# Antibody variants against a branched-chain amino acid ABC transporter substrate-binding protein

The target, a substrate-binding protein from Eubacteriales or possibly one domain of it: MSVVDINKVDGIGISKDGNKLMLLITDHLDWTNEYEHIIHLQNKINAYINFLETEQYKEVYPNKQFEHYCIEIHFKYELSSNCLKFINVVNEQLKKNHITIETIVV

The starting antibody Fv: VH: QITLKESGPTLVKPTQTLTLTCTFSGFSDSTDFNLFSWIRQPPGKALEWLASIIEEFEMLNNPSLKSRLTVTKDTSKNQVVLTMTNMDPVDTATYYCARMLYRRGEDSGFDVWGQGTLVTVSS VL: DIQMTQSPSSLSTSVGDRVTITCRASQGIYNYLAWYQQKPGKAPKLLIYAASKLQSGVASRFSGSGSGTDFTFTISSLQPEDVATYFCQQYYTVDMTFGQGTKLEIK

Residues are numbered sequentially along each chain, not by an antibody scheme. Binder residues carry the label VH or VL. All structures and effects on binding are computed predictions, and none has been measured.

The site is a set of target strands and their neighbouring loops. In the starting design, CDR-H2 lies along the strand containing target Ile12, with VH Phe57 against a largely nonpolar patch and VH Glu56 near the like charge of target Glu72. CDR-H1 touches target Ile104 and Val106, while CDR-H3 forms salt bridges with target Lys76 and Glu78. The light chain meets the target's N-terminal segment and His28.

## VH Tyr102 to Leu

VH Tyr102, in CDR-H3, rests against target Met1 and Val106. Replacing it with leucine produces far weaker predicted binding than the start, which remains the current lead. No reliable bound arrangement emerges. In this background, the ring may be needed to span the target's two termini.

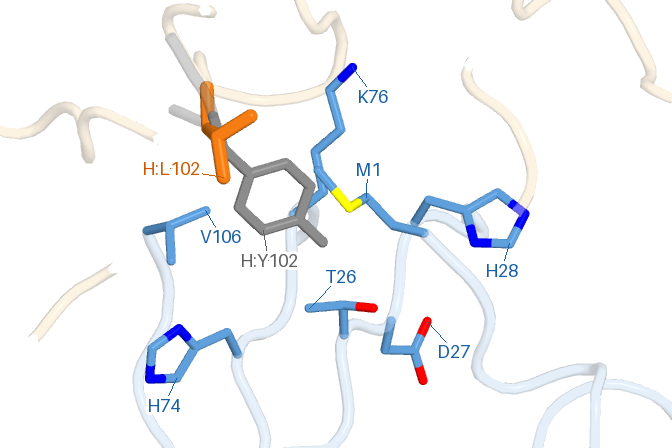
VH Tyr102 to Leu is overlaid on the earlier pose near target Met1, His28 and Val106, with the old side chain gray, the new one orange and target residues blue. Here and below, any dashes link polar atoms that lie close in one sampled model; the description keeps to bonds found in a majority of the models.

## VH Glu58 to Thr

VH Glu58, in CDR-H2, makes a backbone-to-backbone hydrogen bond with target Ile12. Threonine is predicted to roughly preserve the affinity of the current lead, and is not carried forward. The bond persists, probably because a modest side chain leaves the main chain undisturbed.

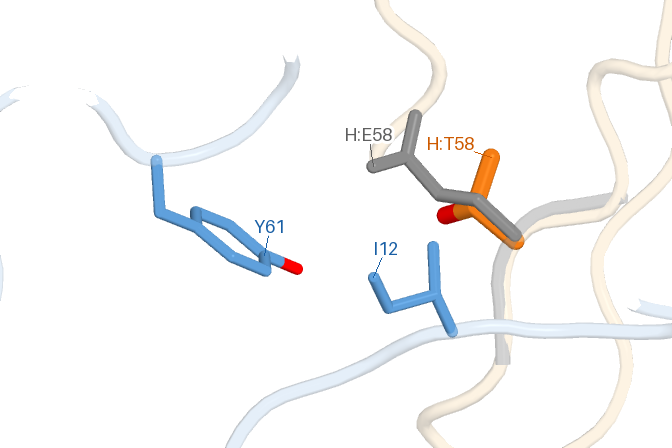
VH Glu58 to Thr is shown with target Ile12 and Tyr61.

## VH Phe57 to Ser and VL Asp95 to Asn

VH Phe57 contacts target Gly11, Ile12, Met22, Leu23, Leu24 and Glu72, while VL Asp95, in CDR-L3, pairs with target Lys8. The design bearing serine and asparagine at these positions is expected to engage the target far less tightly than the current lead. It cannot be placed with confidence. Losing either the ring's packing or the salt bridge could be responsible, and this design does not separate them.

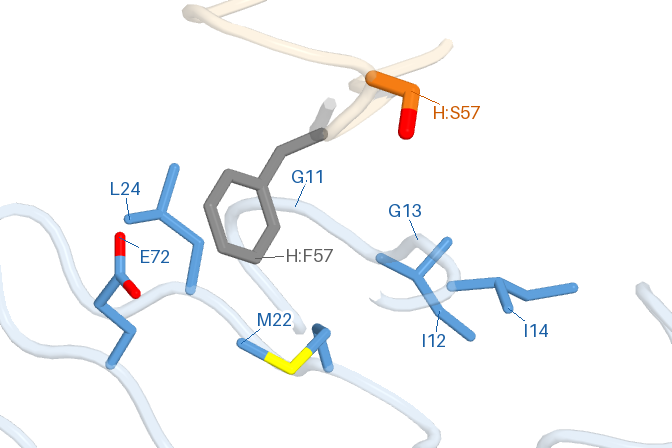
VH Phe57 to Ser is overlaid on the earlier pose among target Ile12, Met22, Leu24 and Glu72.

## VH Phe57 to Val

Here the only replacement is valine for the ring that covers the patch around target Met22 and Leu24. Predicted affinity falls far below that of the current lead, and the binding geometry is uncertain. Nonpolar character alone seems insufficient: short, branched valine probably cannot cover the surface that a flat ring does.

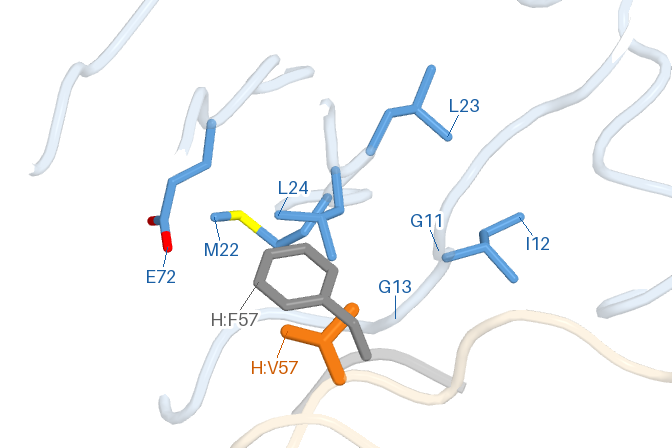
VH Phe57 to Val is overlaid on the earlier pose beside target Gly11, Ile12, Met22 and Leu24.

## VH Glu55 to Arg

VH Glu55, in CDR-H2, only grazes target His74, and arginine reverses its charge. The predicted change is a gain in binding, so this design becomes the current lead.

VH Arg55 forms a salt bridge with target Glu72. A positive charge plausibly suits an otherwise acidic loop facing an acidic target residue. The gain comes despite the loss of hydrogen bonds from VH Arg104 to the backbone of target Val106 and from VL Tyr32 to the backbone of target His28.

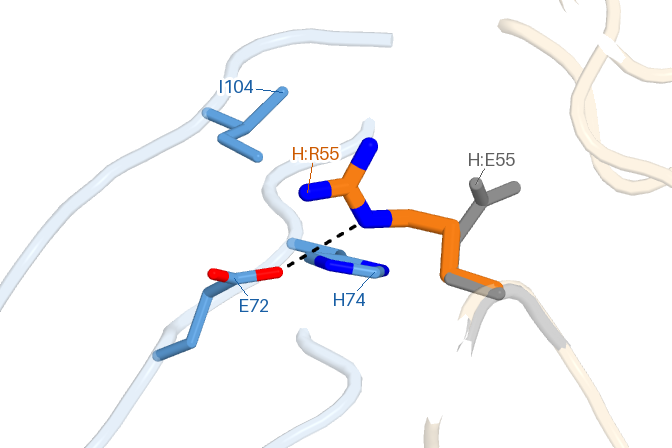
VH Glu55 to Arg is shown with target Glu72, His74 and Ile104.

## VH Met59 to Ile and VH Tyr102 to Leu

In the current lead, VH Met59 of CDR-H2 lies against target Asp10, and VH Tyr102 against target Lys76 and Val106. Replacing them with isoleucine and leucine produces far tighter predicted binding, and both replacements are carried forward.

VH Ile59 keeps the contact with target Asp10 and also reaches target Leu24, while VH Leu102 has no persistent partner. Elsewhere, VH Arg104 settles against target Val105, and VL Tyr32 touches target Lys76 and hydrogen-bonds to target Tyr77. The salt bridge between VL Asp95 and target Lys8 disappears.

Better nonpolar packing on the strands and an adjustment of the surrounding loops may both contribute. Leucine at VH 102 is strongly unfavorable in the starting background, so its effect may depend on VH Arg55 or VH Ile59. Neither new replacement can take the credit alone.

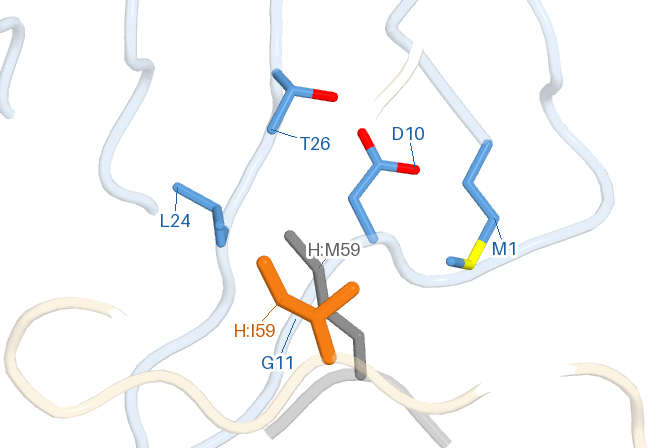
VH Met59 to Ile is shown with target Asp10, Leu24 and Thr26.

## VH Glu58 to Gln

Glutamine removes the charge from VH Glu58, whose main chain bonds to that of target Ile12. The replacement is predicted to leave affinity about the same, and the current lead stands. VH Gln58 retains the bond and adds packing against target Ile12. As with threonine, the charge here appears dispensable.

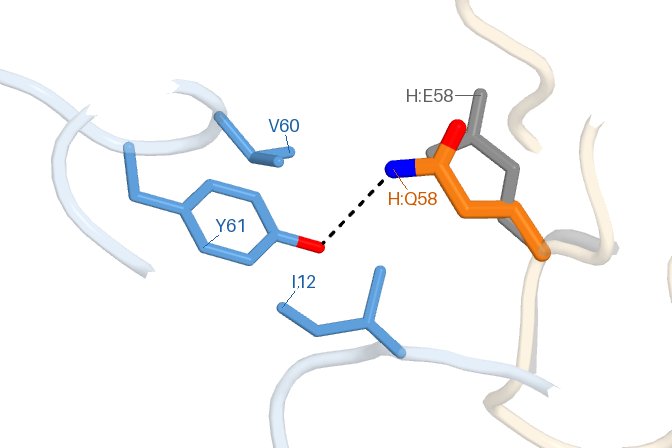
VH Glu58 to Gln is shown with target Ile12, Val60 and Tyr61.

## VH Ile54 to Trp and VH Gly105 to Glu

VH Ile54, in CDR-H2, lightly touches target Leu24, and VH Gly105, in CDR-H3, skims target Lys76 and Val106. With tryptophan and glutamate in their places, the binder is modelled as holding the target far less tightly than the current lead.

VH Trp54 lies against target Leu24 and Val106 and hydrogen-bonds to target His74, but VH Glu105 finds no lasting contact. Meanwhile, VH Phe33 loses target Ile104, VH Arg104 loses its packing on target Val105, and VL Tyr32 loses its bond to target Tyr77. Added bulk at either position may displace these neighbours.

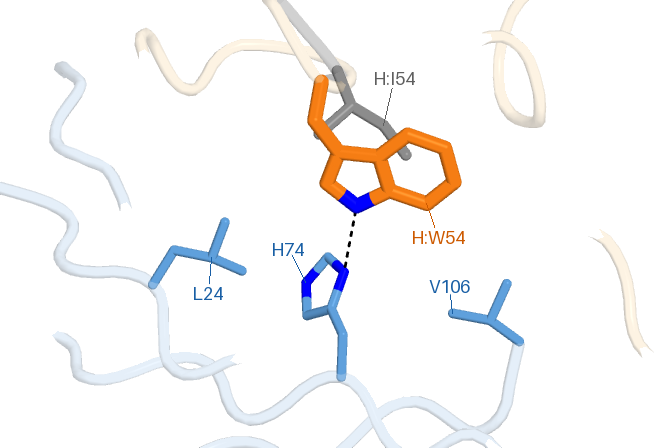
VH Ile54 to Trp is shown with target Leu24, His74 and Val106.

## VH Phe33 to Val and VH Phe57 to Tyr

Valine replaces VH Phe33, which covers target Ile104 and Val106 from CDR-H1, and tyrosine adds a hydroxyl to VH Phe57 on the nonpolar patch. Computed affinity drops sharply relative to the current lead.

VH Val33 has no stable hold on the target. VH Tyr57 keeps most of the patch and hydrogen-bonds to target Glu72, but loses target Ile12. The bond from VL Tyr32 to target Tyr77 also goes. Lost CDR-H1 packing, the cost of accommodating a hydroxyl, or both could explain the result.

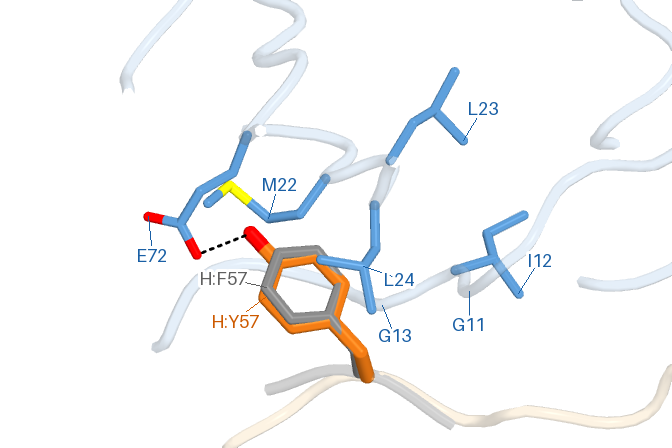
VH Phe57 to Tyr is shown with target Ile12, Met22, Leu24 and Glu72.

## VH Arg55 to Tyr and VL Tyr92 to Glu

VH Arg55 pairs with target Glu72, and VL Tyr92, in CDR-L3, both touches and hydrogen-bonds to target His28. For tyrosine and glutamate at these positions, the prediction is a large loss of binding against the current lead. No dependable complex is obtained. Tyrosine cannot form the salt bridge and glutamate has no ring to offer the histidine, so either could be at fault.

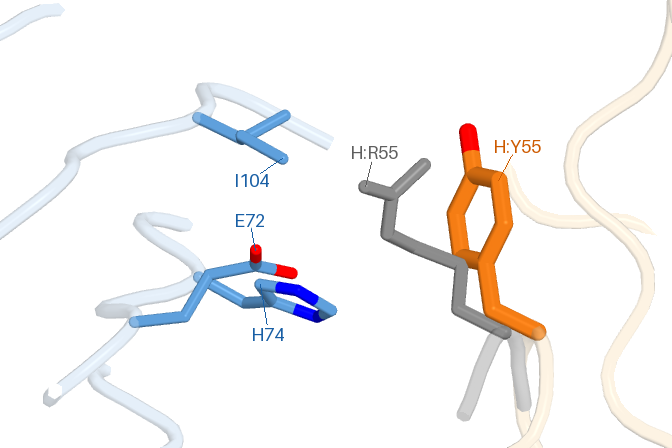
VH Arg55 to Tyr is overlaid on the earlier pose near target Glu72, His74 and Ile104.

## VH Glu56 to Tyr

VH Glu56, in CDR-H2, makes only glancing contact with target Ile12, Gly13, Ile14 and Lys16. Tyrosine here produces far weaker predicted binding than the current lead.

VH Tyr56 lies against target Lys16 and Met22, and VH Leu102 now reaches target Val106, but VL Tyr32 lets go of target Lys76 and Tyr77. The ring may alter how the Fv sits, gaining local contact at the light chain's expense.

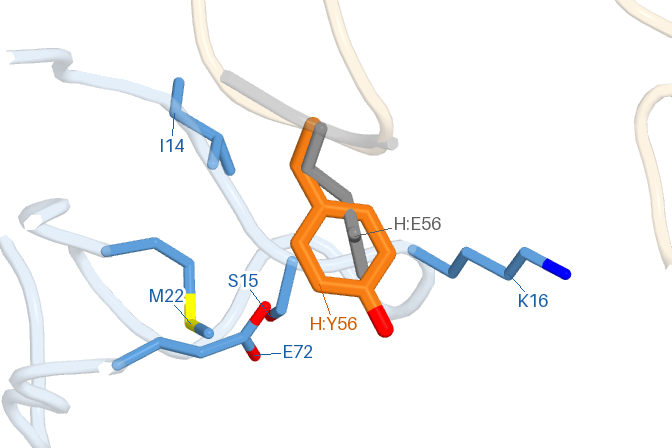
VH Glu56 to Tyr is shown with target Lys16, Met22 and Glu72.

## VH Glu58 to Trp

Tryptophan puts a bulky ring system on the residue that pairs with the backbone of target Ile12. Compared with the current lead, it is predicted to reduce affinity greatly, and its placement on the target is unresolved. Since threonine and glutamine are tolerated, size is a likelier cause than lost charge.

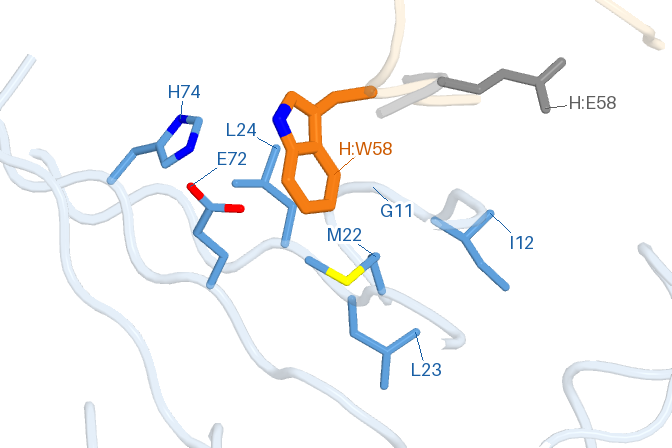
VH Glu58 to Trp is shown with target Ile12, Met22, Leu24 and His74.

## VL Thr93 to Ile

VL Thr93, in CDR-L3, brushes target Met1, Ser2 and His28. The binder bearing isoleucine is expected to engage the target far less tightly than the current lead. VL Ile93 still brushes target Met1 and Ser2, and VH Arg104 regains its backbone bond with target Val106. These small contact changes do not explain the loss.

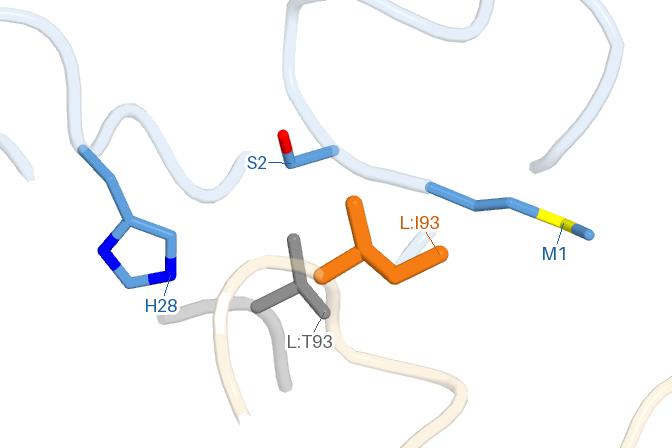
VL Thr93 to Ile is shown with target Met1, Ser2 and His28.

## VH Arg104 to Met and VH Gly105 to Tyr

In CDR-H3, VH Arg104 lies along target Val105 and Val106 and hydrogen-bonds to the backbone of the former, while VH Gly105 just reaches target Lys76 and Val106. With methionine and tyrosine substituted, predicted affinity falls far below that of the current lead. The bound orientation is unclear. Arginine's polar interactions may be missed, or the loop may need glycine's small size and flexibility.

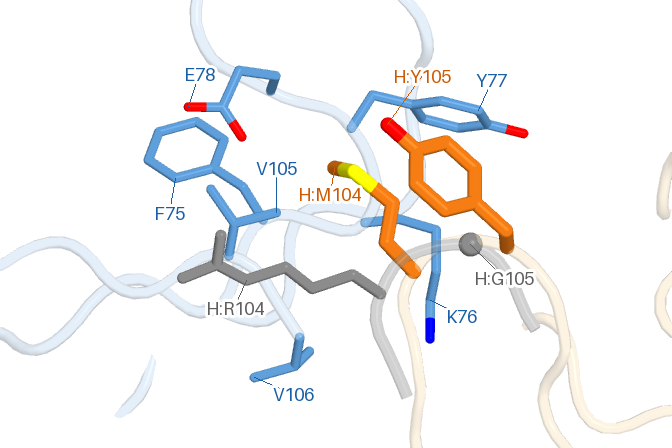
VH Arg104 to Met and VH Gly105 to Tyr are overlaid on the earlier pose near target Lys76, Glu78, Val105 and Val106.

## VH Glu56 to Tyr and VL Val94 to Lys

Tyrosine again replaces VH Glu56 near target Lys16, and lysine replaces VL Val94, a CDR-L3 residue resting on target Met1 and Thr26. The computed result is a large decrease in binding from the current lead.

VH Tyr56 contacts target Ser15, Lys16 and Met22. VL Lys94 keeps target Thr26 but loses target Met1, which VH Ile59 now touches. The tyrosine alone already carries a large penalty, so the lysine's own effect is unknown, beyond its failure to rescue the design.

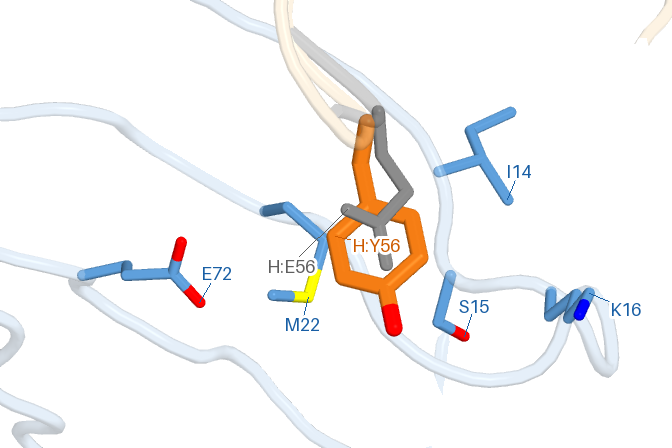
VH Glu56 to Tyr is shown with target Ser15, Lys16 and Met22.

## VL Asp95 to Ile

In the current lead, VL Asp95 sits against target Met1 and hydrogen-bonds to its backbone. Isoleucine produces far weaker predicted binding.

VL Ile95 makes no consistent contact, and the binder shifts on the target. VH Ile59 leaves target Leu24, and VL Tyr32 leaves target Lys76 and Tyr77. This suggests that a polar anchor at the target's N-terminus helps position both chains.

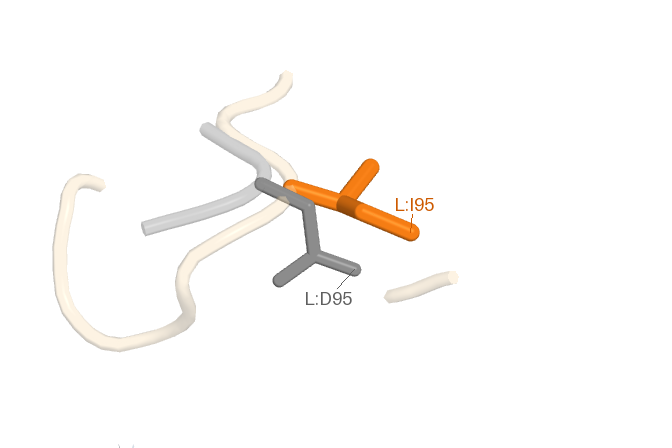
VL Asp95 to Ile is shown with the old binder overlaid on the new pose and no target residue near enough to draw.

## VL Tyr30 to Ser

VL Tyr30, in CDR-L1, has only marginal contact with target Asp30. Serine is predicted to enhance affinity, and this design becomes the current lead. VL Ser30 has no regular target partner, so direct contacts do not account for the gain. Removing a large peripheral ring may let nearby residues settle more easily.

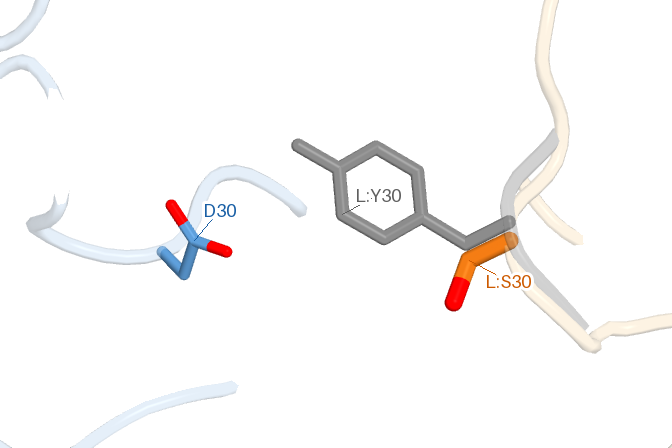
VL Tyr30 to Ser is shown with target Asp30.

## VH Phe57 to Asn

Asparagine substitutes a small polar amide for the ring lying over target Ile12, Met22 and Leu24. This design is predicted to hold the target far less tightly than the current lead, and no convincing bound position emerges. As with valine, the likely cause is the loss of broad, flat packing on the strands.

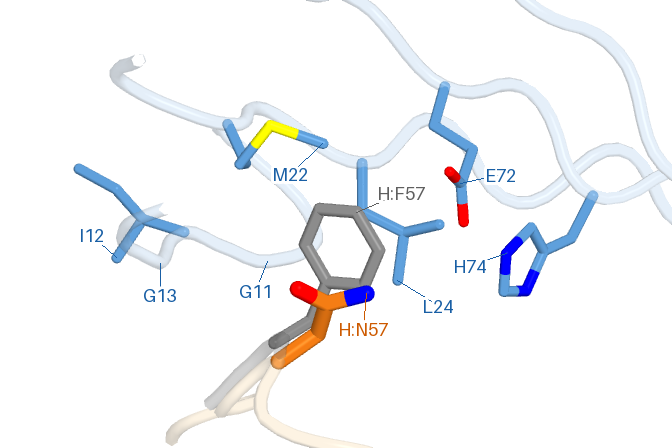
VH Phe57 to Asn is overlaid on the earlier pose beside target Ile12, Met22, Leu24 and Glu72.

## The best design and what the predictions favor

The best design overall: VH: QITLKESGPTLVKPTQTLTLTCTFSGFSDSTDFNLFSWIRQPPGKALEWLASIIREFEILNNPSLKSRLTVTKDTSKNQVVLTMTNMDPVDTATYYCARMLLRRGEDSGFDVWGQGTLVTVSS VL: DIQMTQSPSSLSTSVGDRVTITCRASQGISNYLAWYQQKPGKAPKLLIYAASKLQSGVASRFSGSGSGTDFTFTISSLQPEDVATYFCQQYYTVDMTFGQGTKLEIK

It combines VH Glu55 to Arg, VH Met59 to Ile, VH Tyr102 to Leu and VL Tyr30 to Ser. Its predicted binding is far stronger than that of the start, and its interface is modelled with confidence.

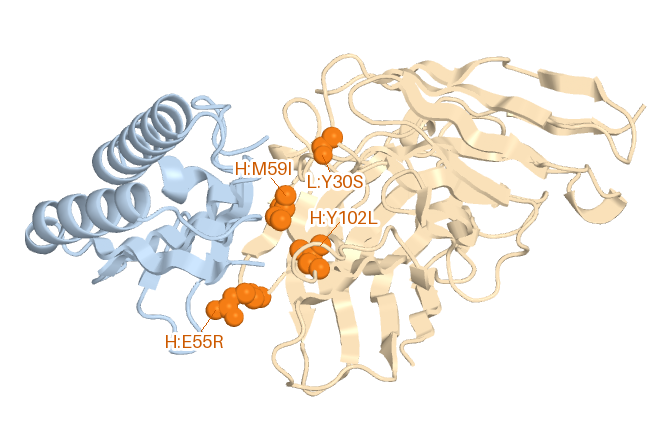
The whole final complex is shown with the target pale blue, the binder pale orange and the side chains that differ from the start as orange spheres.

The predictions favor a CDR-H2 fitted closely to the target's strands. That means phenylalanine at VH 57 on the nonpolar patch, arginine at VH 55 opposite target Glu72, and a backbone bond from VH 58 to target Ile12, for which glutamate, glutamine or threonine serves. Isoleucine at VH 59 extends the packing to target Leu24, although its benefit is seen only together with VH Leu102.

Around this core, VH Phe33 covers target Ile104 and Val106, VH Arg104 and VH Asp107 pair with target Glu78 and Lys76, and VL Tyr32 and VL Tyr92 meet target Tyr77 and His28, respectively. None of these is tested by a single replacement. In the light chain, single replacements favor aspartate at VL 95 beside target Met1, threonine at VL 93 and a small serine at VL 30.

The predictions disfavor smaller side chains at VH 57, large aromatics at VH 56 or VH 58, and isoleucine at VL 93 or VL 95. They also argue against adding bulk just to gain a local contact, since several designs that do so lose contacts elsewhere and fare far worse.